The target is a tail assembly chaperone from Phyllobacteriaceae, or possibly one domain of it, and the binder is a 78-residue helical miniprotein.

Target sequence: MTLRLAHDQIIIAHGSLTVRMIPTLRAAYRLQRKHGLTRLMQGLDEGRLEIIRNIADECGDPITADKIIDRKFAGGFGRALASIQQPFADFLAACYGVDDDPNTPHHSETREQAGLGFDLTKALEDFFEIGTGWLGWTPADTWAATPAEILAAQRGLMARLKAIHGNAEDNTDHTARPYDPREEVSPEEVRAGLAKLKAEAGRGKQ

Starting binder: SRRVRRYLFRLTFYLRLAKAFANGTLFADQETIDGLEERIDELVDDILADPEATEEERREARAIRREARRLLRRARAR

The predicted pose of the binder on its target:
């Protein structure tokens, strides 16, 4: 299985200063509760410094990120904004587990927008429940993980459970067949398996 | 134009979100799916109504709306 989870691809830099932005679940939850994805994307488009600094505050190295932002914007607003829009959008996408294969860079300037938002808080809480409830991770480890890491571990858990239960249901001696990580499990099967496992995990407390 | 490029920037991001809903990597209830579809439609309408939008930009916006509607229908069926 090729790792698609490296977050060291999200880098901002100015001169000798560099920051690797780490899209943790904690970062996503804090940004969602403070602004929501709609306001984050609109503020990033418009170059609203409050939004930009709040995103930078959650990137994992806020002190260096603030220095980079300060130095970039001292050199000109338009150039500075153009240099950070794509890395910051990629950071936000990773914060919400919105990973895709193609990258299409865009640069923009916008006016104030009135519009209806949508709320992703439940989606982020669902990631936390997966990490702590299904994967058995501590809250601290779960908050520090990225949504991509949580999803990858979840996929691994479901594949392992399918292999264990499939062998037991056959009621035959095991053939030592290695697990094939490329075998796909539908999202519907994953959700159903998680519900069953959650019920089993809670039976001792009923 | 710059305004149309900004609309396309956000529209492209929202298409990625629709993909995540459709393939189940990100949870979304019906209210959330409806809200995203409305935001996408609004951005596309803004692009199509903008006199500075090029024909290529208009074609891209319509293609994104078509793909987003397909993805969000799949997300609703989950």

The site combines a hydrophobic helical surface (L37, M41, A89, L92, A93), bordered by the acidic D45, with a long loop that includes V98, D100, E109 and F118, and a further helix bearing K122, A123 and F127. The binder's first helix lies along the hydrophobic surface, its connecting loop meets that further helix, and its second helix rests against the target's loop around F118. All structures and outcomes below are computed predictions, with no experiment to confirm them.

## Mutant 1: A20L, T32V and R78F

For the A20L, T32V and R78F mutant, the prediction is much worse binding. In the starting binder, A20 in the first helix has no persistent partner, T32 in the second touches the target's F118 and hydrogen-bonds to the backbone of D119, and the terminal R78 lies near the target's like-charged R191. The mutant cannot be placed reliably on the target, and the loss cannot be assigned to any one swap.

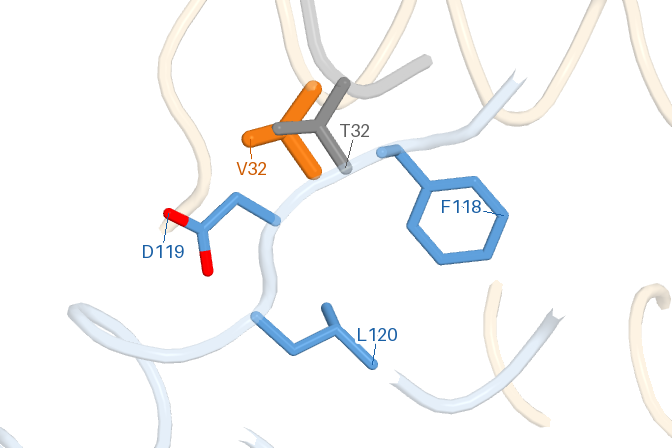
T32V beside the target's F118, D119 and L120, with the old side chain in gray, the new in orange and target residues in blue. In every panel, a dashed line is a polar contact in that particular model; some don't hold up in repeat predictions, and the text doesn't count them.

## Mutant 2: T32I

Following T32I, predicted binding is reduced. Isoleucine lacks the hydroxyl with which threonine can bond to the backbone of the target's D119, and it is also larger. Either difference could matter so close to the target's loop, but the modelled complex is too uncertain to distinguish them.

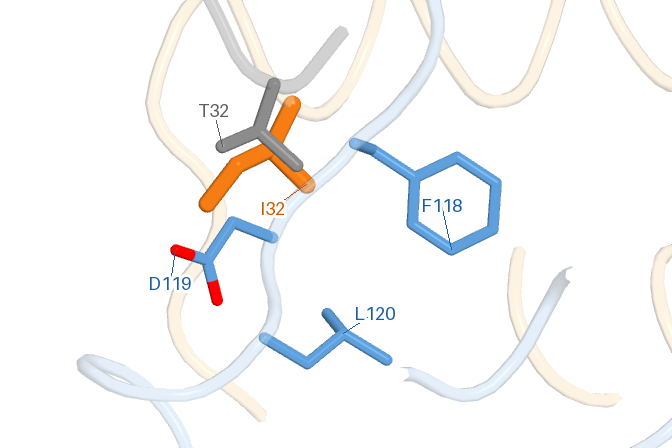
T32I near the target's F118, D119 and L120.

## Mutant 3: R10P

In the computational screen, R10P is predicted to weaken binding greatly. The binder's R10 forms a salt bridge with the target's D45, and no dependable binding mode emerges for the mutant. Proline removes the charge and may also distort the first helix between the interface residues F9 and F13.

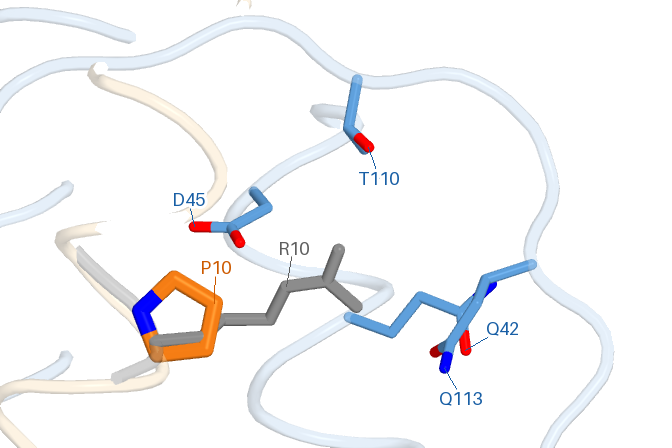
R10P, overlaid on the earlier pose, with the target's Q42, D45, T110 and Q113.

## Mutant 4: R16F

Once R16F is made, the modelled interaction is severely undermined. R16, on the binder's first helix, lies against the target's V98 and D100, whereas the mutant's position is unresolved. A rigid aromatic ring probably suits this acidic stretch of loop poorly compared with a flexible, positive side chain.

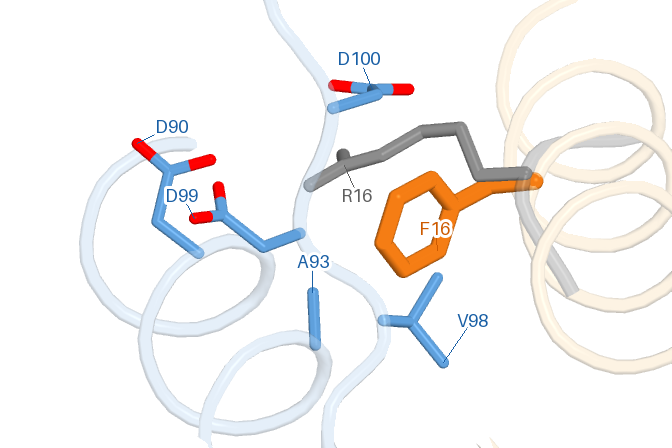
R16F, overlaid on the earlier pose, with the target's D90, V98, D99 and D100.

## Mutant 5: L17G

In this model, L17G appears to leave the binder far worse at binding. Its L17 reaches the target's L37, V98 and F118, linking the helical surface to the long loop. The mutant has no trustworthy placement, plausibly because glycine both empties this hydrophobic space and destabilizes the first helix.

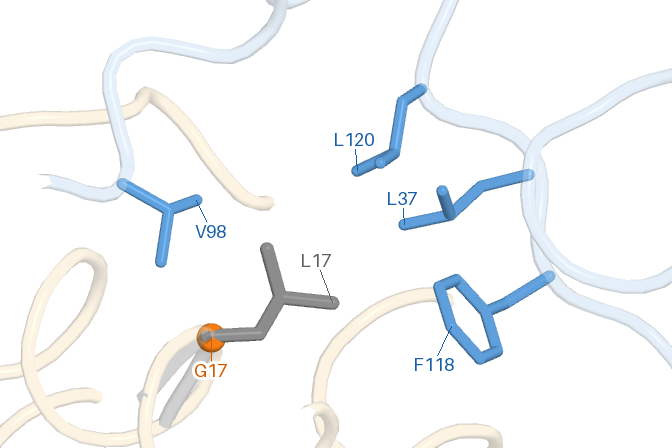
L17G, overlaid on the earlier pose, with the target's L37, V98, F118 and L120.

## Mutant 6: F13V and F27W

The F13V and F27W mutant is expected to bind much worse. The binder's F13 nestles among the target's L37, M41, L92 and A93, while F27, in the connecting loop, lies against K122, A123 and D126. Valine may underfill the first site and tryptophan may crowd the second, but with two swaps and no credible complex, neither explanation is established.

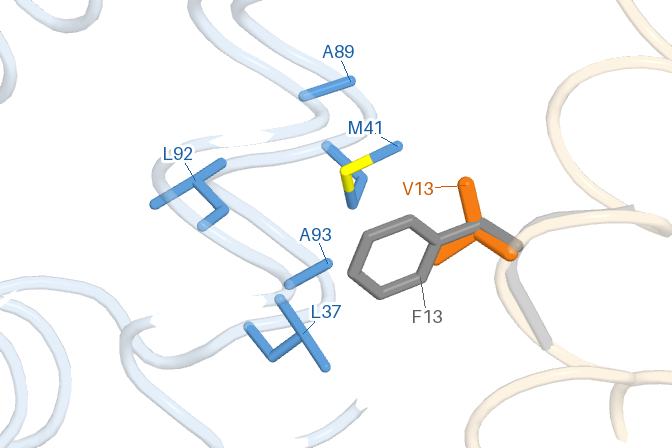
F13V, overlaid on the earlier pose, with the target's L37, M41, L92 and A93.

## Mutant 7: F13S and E38M

Following F13S and E38M, predicted binding is essentially unaltered. The binder, however, sits differently. S13 gives up the phenylalanine's hydrophobic partners, instead touching the target's A89 and hydrogen-bonding to D90. In the second helix, M38 loses the contact that glutamate made with L116 in the target's long loop. The tie seems to reflect an alternative arrangement, so it does not show that serine can replace phenylalanine in the original one. Neither swap is kept.

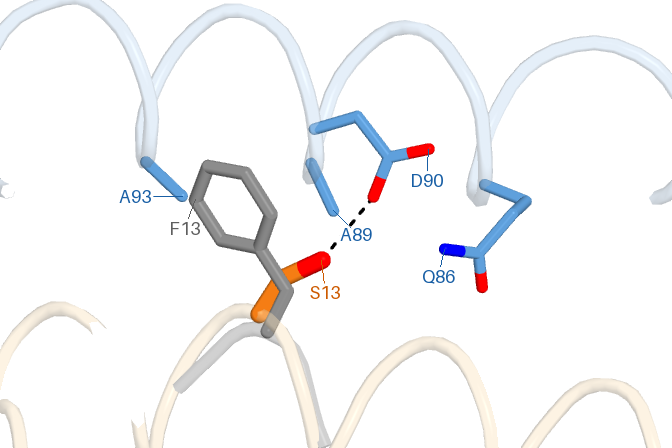
F13S, with the old binder overlaid on the new pose, beside the target's Q86, A89, D90 and A93.

## Mutant 8: F13Y

The screen predicts that F13Y weakens binding sharply. Tyrosine adds only a hydroxyl to the binder's ring, yet the complex can no longer be modelled with confidence. The pocket formed by the target's L37, M41, L92 and A93 presumably offers that polar group neither room nor a partner.

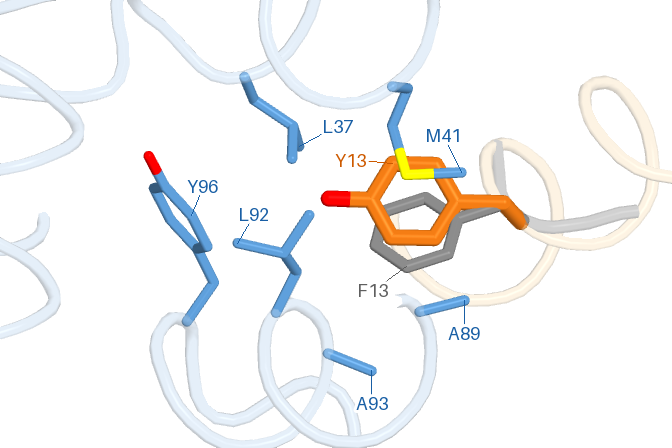
F13Y, overlaid on the earlier pose, with the target's L37, M41, L92, A93 and Y96.

## Mutant 9: Y14K

Once Y14K is made, the predicted interaction is greatly undermined. Y14, on the binder's first helix, rests against the target's F118, and the mutant finds no convincing orientation. A charged, flexible lysine is probably a poor substitute for a flat ring at this aromatic contact.

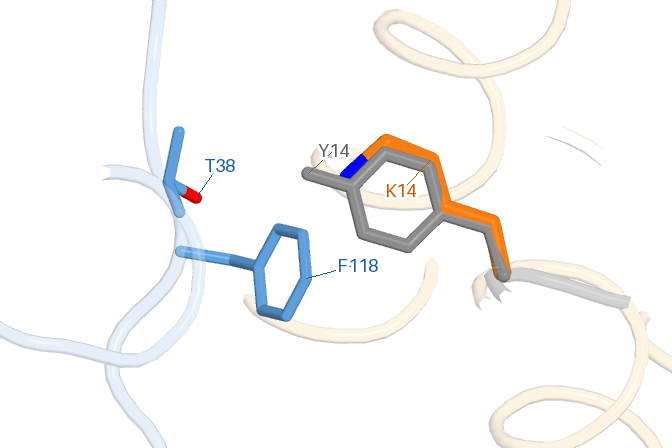
Y14K, overlaid on the earlier pose, with the target's T38 and F118.

## Mutant 10: R5K, F13H and D29Y

In this model, R5K, F13H and D29Y together appear to leave the binder far worse at binding. Beforehand, its R5 only grazes the target's H107, F13 occupies the hydrophobic pocket, and D29 forms a salt bridge with K122. The mutant's placement is uncertain. A polar ring in the pocket and the loss of the charge pair are both plausible causes. The starting binder remains the best design so far.

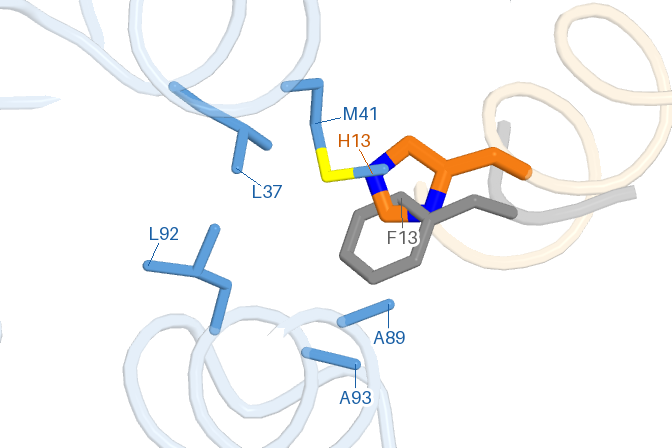
F13H among the target's L37, M41, A89, L92 and A93.

## Mutant 11: N23R and R39E

For the N23R and R39E mutant, the prediction is better binding. N23, late in the binder's first helix, brushes the target's P187, while R23 has no regular partner. In the second helix, R39 lies against the target's L116 and F118. Its replacement, E39, keeps the F118 contact and both touches G117 and hydrogen-bonds to its backbone, where a carboxylate is well suited to accept a bond from an amide.

Elsewhere, the binder's R16 moves from D100 to D101 and bonds to the backbone of D99. Against this, R6 loses its hydrogen bond to T110, E38 leaves L116, and R10 approaches the like-charged R111. The new bond at E39 may explain the gain, although the swaps are not tested separately. Both are carried forward in the best design so far.

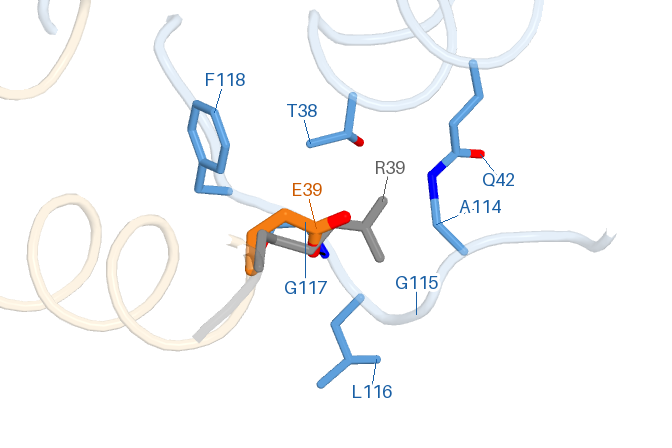
R39E beside the target's L116, G117 and F118.

## Mutant 12: R16S

Following R16S, predicted binding is about the same. Serine retains the contact with the target's V98 but gives up D101 and the backbone bond to D99. Arginine therefore seems dispensable in this background, and the earlier R16F result may owe more to the added ring than to the lost charge. The binder keeps R16.

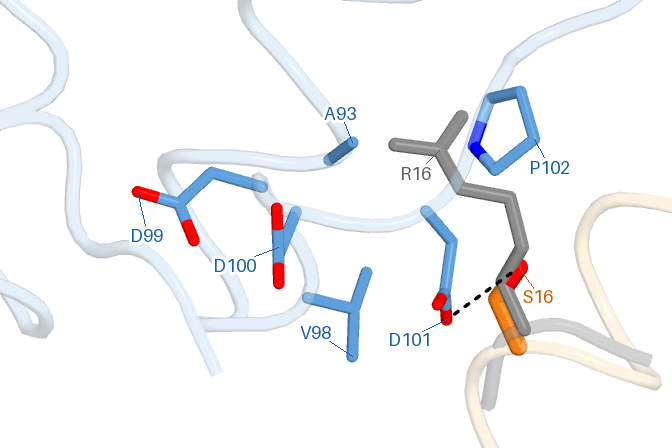
R16S beside the target's V98, D99, D100 and D101.

## Mutant 13: Y14K

In the screen, Y14K, now made alongside R23 and E39, is predicted to weaken binding. Lysine loses the tyrosine's contact with the target's F118 and finds no lasting replacement. The binder's F9 shifts from H106 to T104 and P105, and R10 pairs with D45, evidently without compensating. The loss is milder than before, but both backgrounds favor the ring, and Y14 stays.

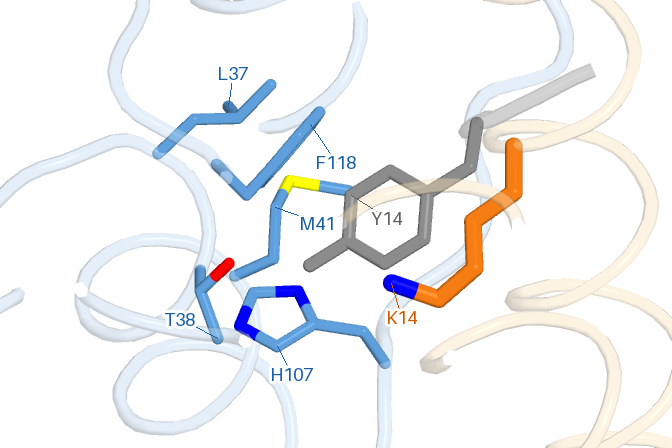
Y14K with the target's L37, T38, M41 and F118.

## Mutant 14: K19P

Once K19P is made, the modelled interaction is greatly strengthened. Neither lysine nor proline at this position, late in the binder's first helix, has a sustained contact with the target. Elsewhere, R10 lies against the target's D45 and forms a salt bridge with it, F9 exchanges H106 for Q85, and R16 leaves V98. Proline may bend the helix and reseat the binder, but the contacts alone do not explain so large a gain. P19 joins the best design so far.

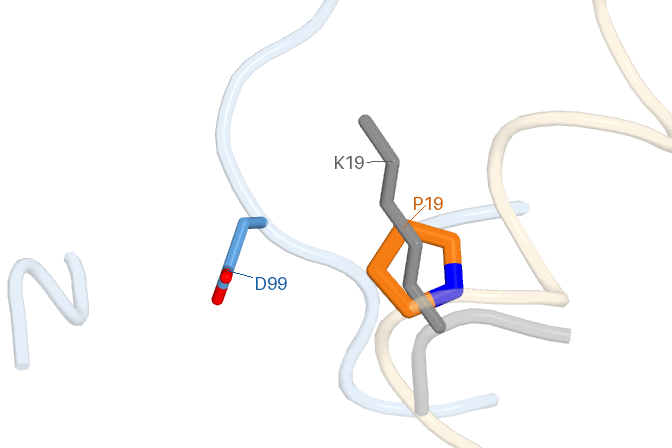
K19P with the target's D99.

## Mutant 15: T32V

In this model, T32V appears to leave the binder no better or worse at binding. The hydrogen bond to the backbone of the target's D119 disappears, and valine only skims F118, D119 and L120. The bond thus seems inessential here. Valine is close to threonine in size, so extra bulk may account for the T32I result, though the backgrounds differ. T32 is retained.

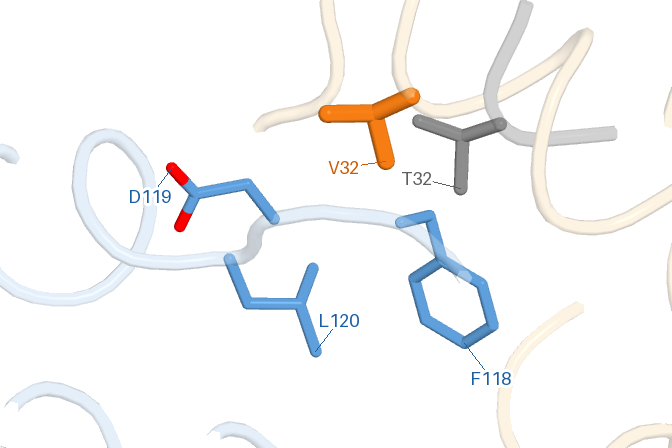
T32V near the target's F118, D119 and L120.

## Mutant 16: R3L, V4T and F21M

The R3L, V4T and F21M mutant is predicted to bind better. All these swaps lie in the binder's first helix. R3 only just reaches the target's E109, whereas L3 rests against R111, possibly exploiting that side chain's aliphatic stem while avoiding a like charge. Position 4 stays clear of the target, and M21 touches L120 more lightly than F21 does. The L3 contact is a plausible source of the gain, but it is not isolated. All three swaps are kept.

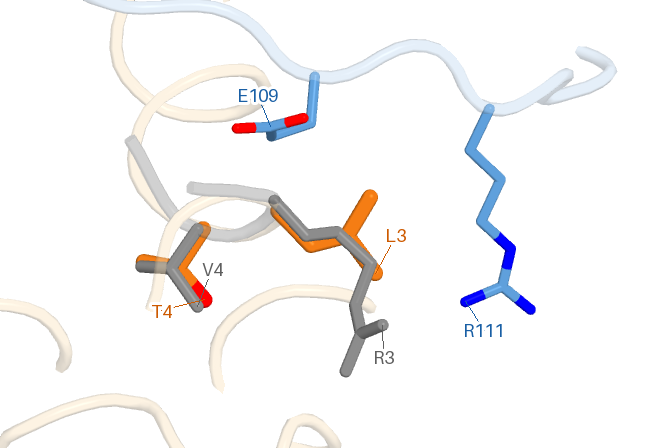
R3L and V4T with the target's E109 and R111.

## The resulting design

The best design overall carries R3L, V4T, K19P, F21M, N23R and R39E. Its interface is modelled with confidence, and it is predicted to bind far better than the starting binder.

Final binder: SRLTRRYLFRLTFYLRLAPAMARGTLFADQETIDGLEEEIDELVDDILADPEATEEERREARAIRREARRLLRRARAR

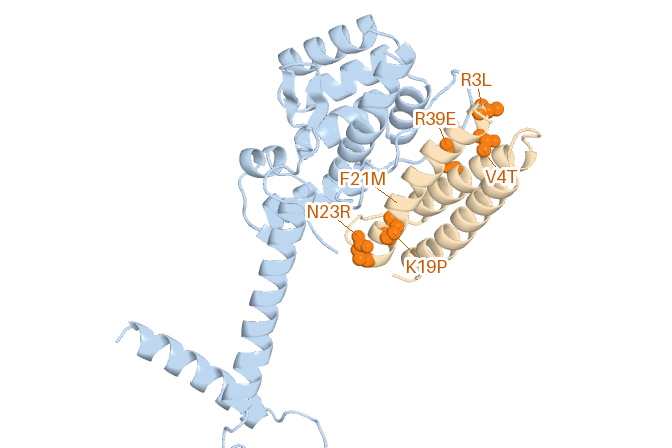
The final complex, with the target in pale blue, the binder in pale orange and side chains that differ from the start as orange spheres.

The predictions favor a hydrophobic core on the binder's first helix: phenylalanine at 13 among the target's L37, M41 and L92, an aromatic ring at 14 against F118, and leucine at 17 between L37 and F118. Around this core, F9 covers M41 and A89, R6 and R10 pair with D45, and R16 pairs with D90 and D100, although serine is tolerated at 16.

In the binder's connecting loop, L26 and F27 lie against the target's A123 and its neighbors, and D29 pairs with K122, though none is tested alone. On the second helix, the predictions favor a compact residue at 32 and, as part of a double swap, glutamate at 39 facing the G117 backbone. They also favor proline at 19, apparently through an indirect effect.

They argue against proline at 10, tyrosine at 13, lysine at 14, phenylalanine at 16, glycine at 17 and isoleucine at 32.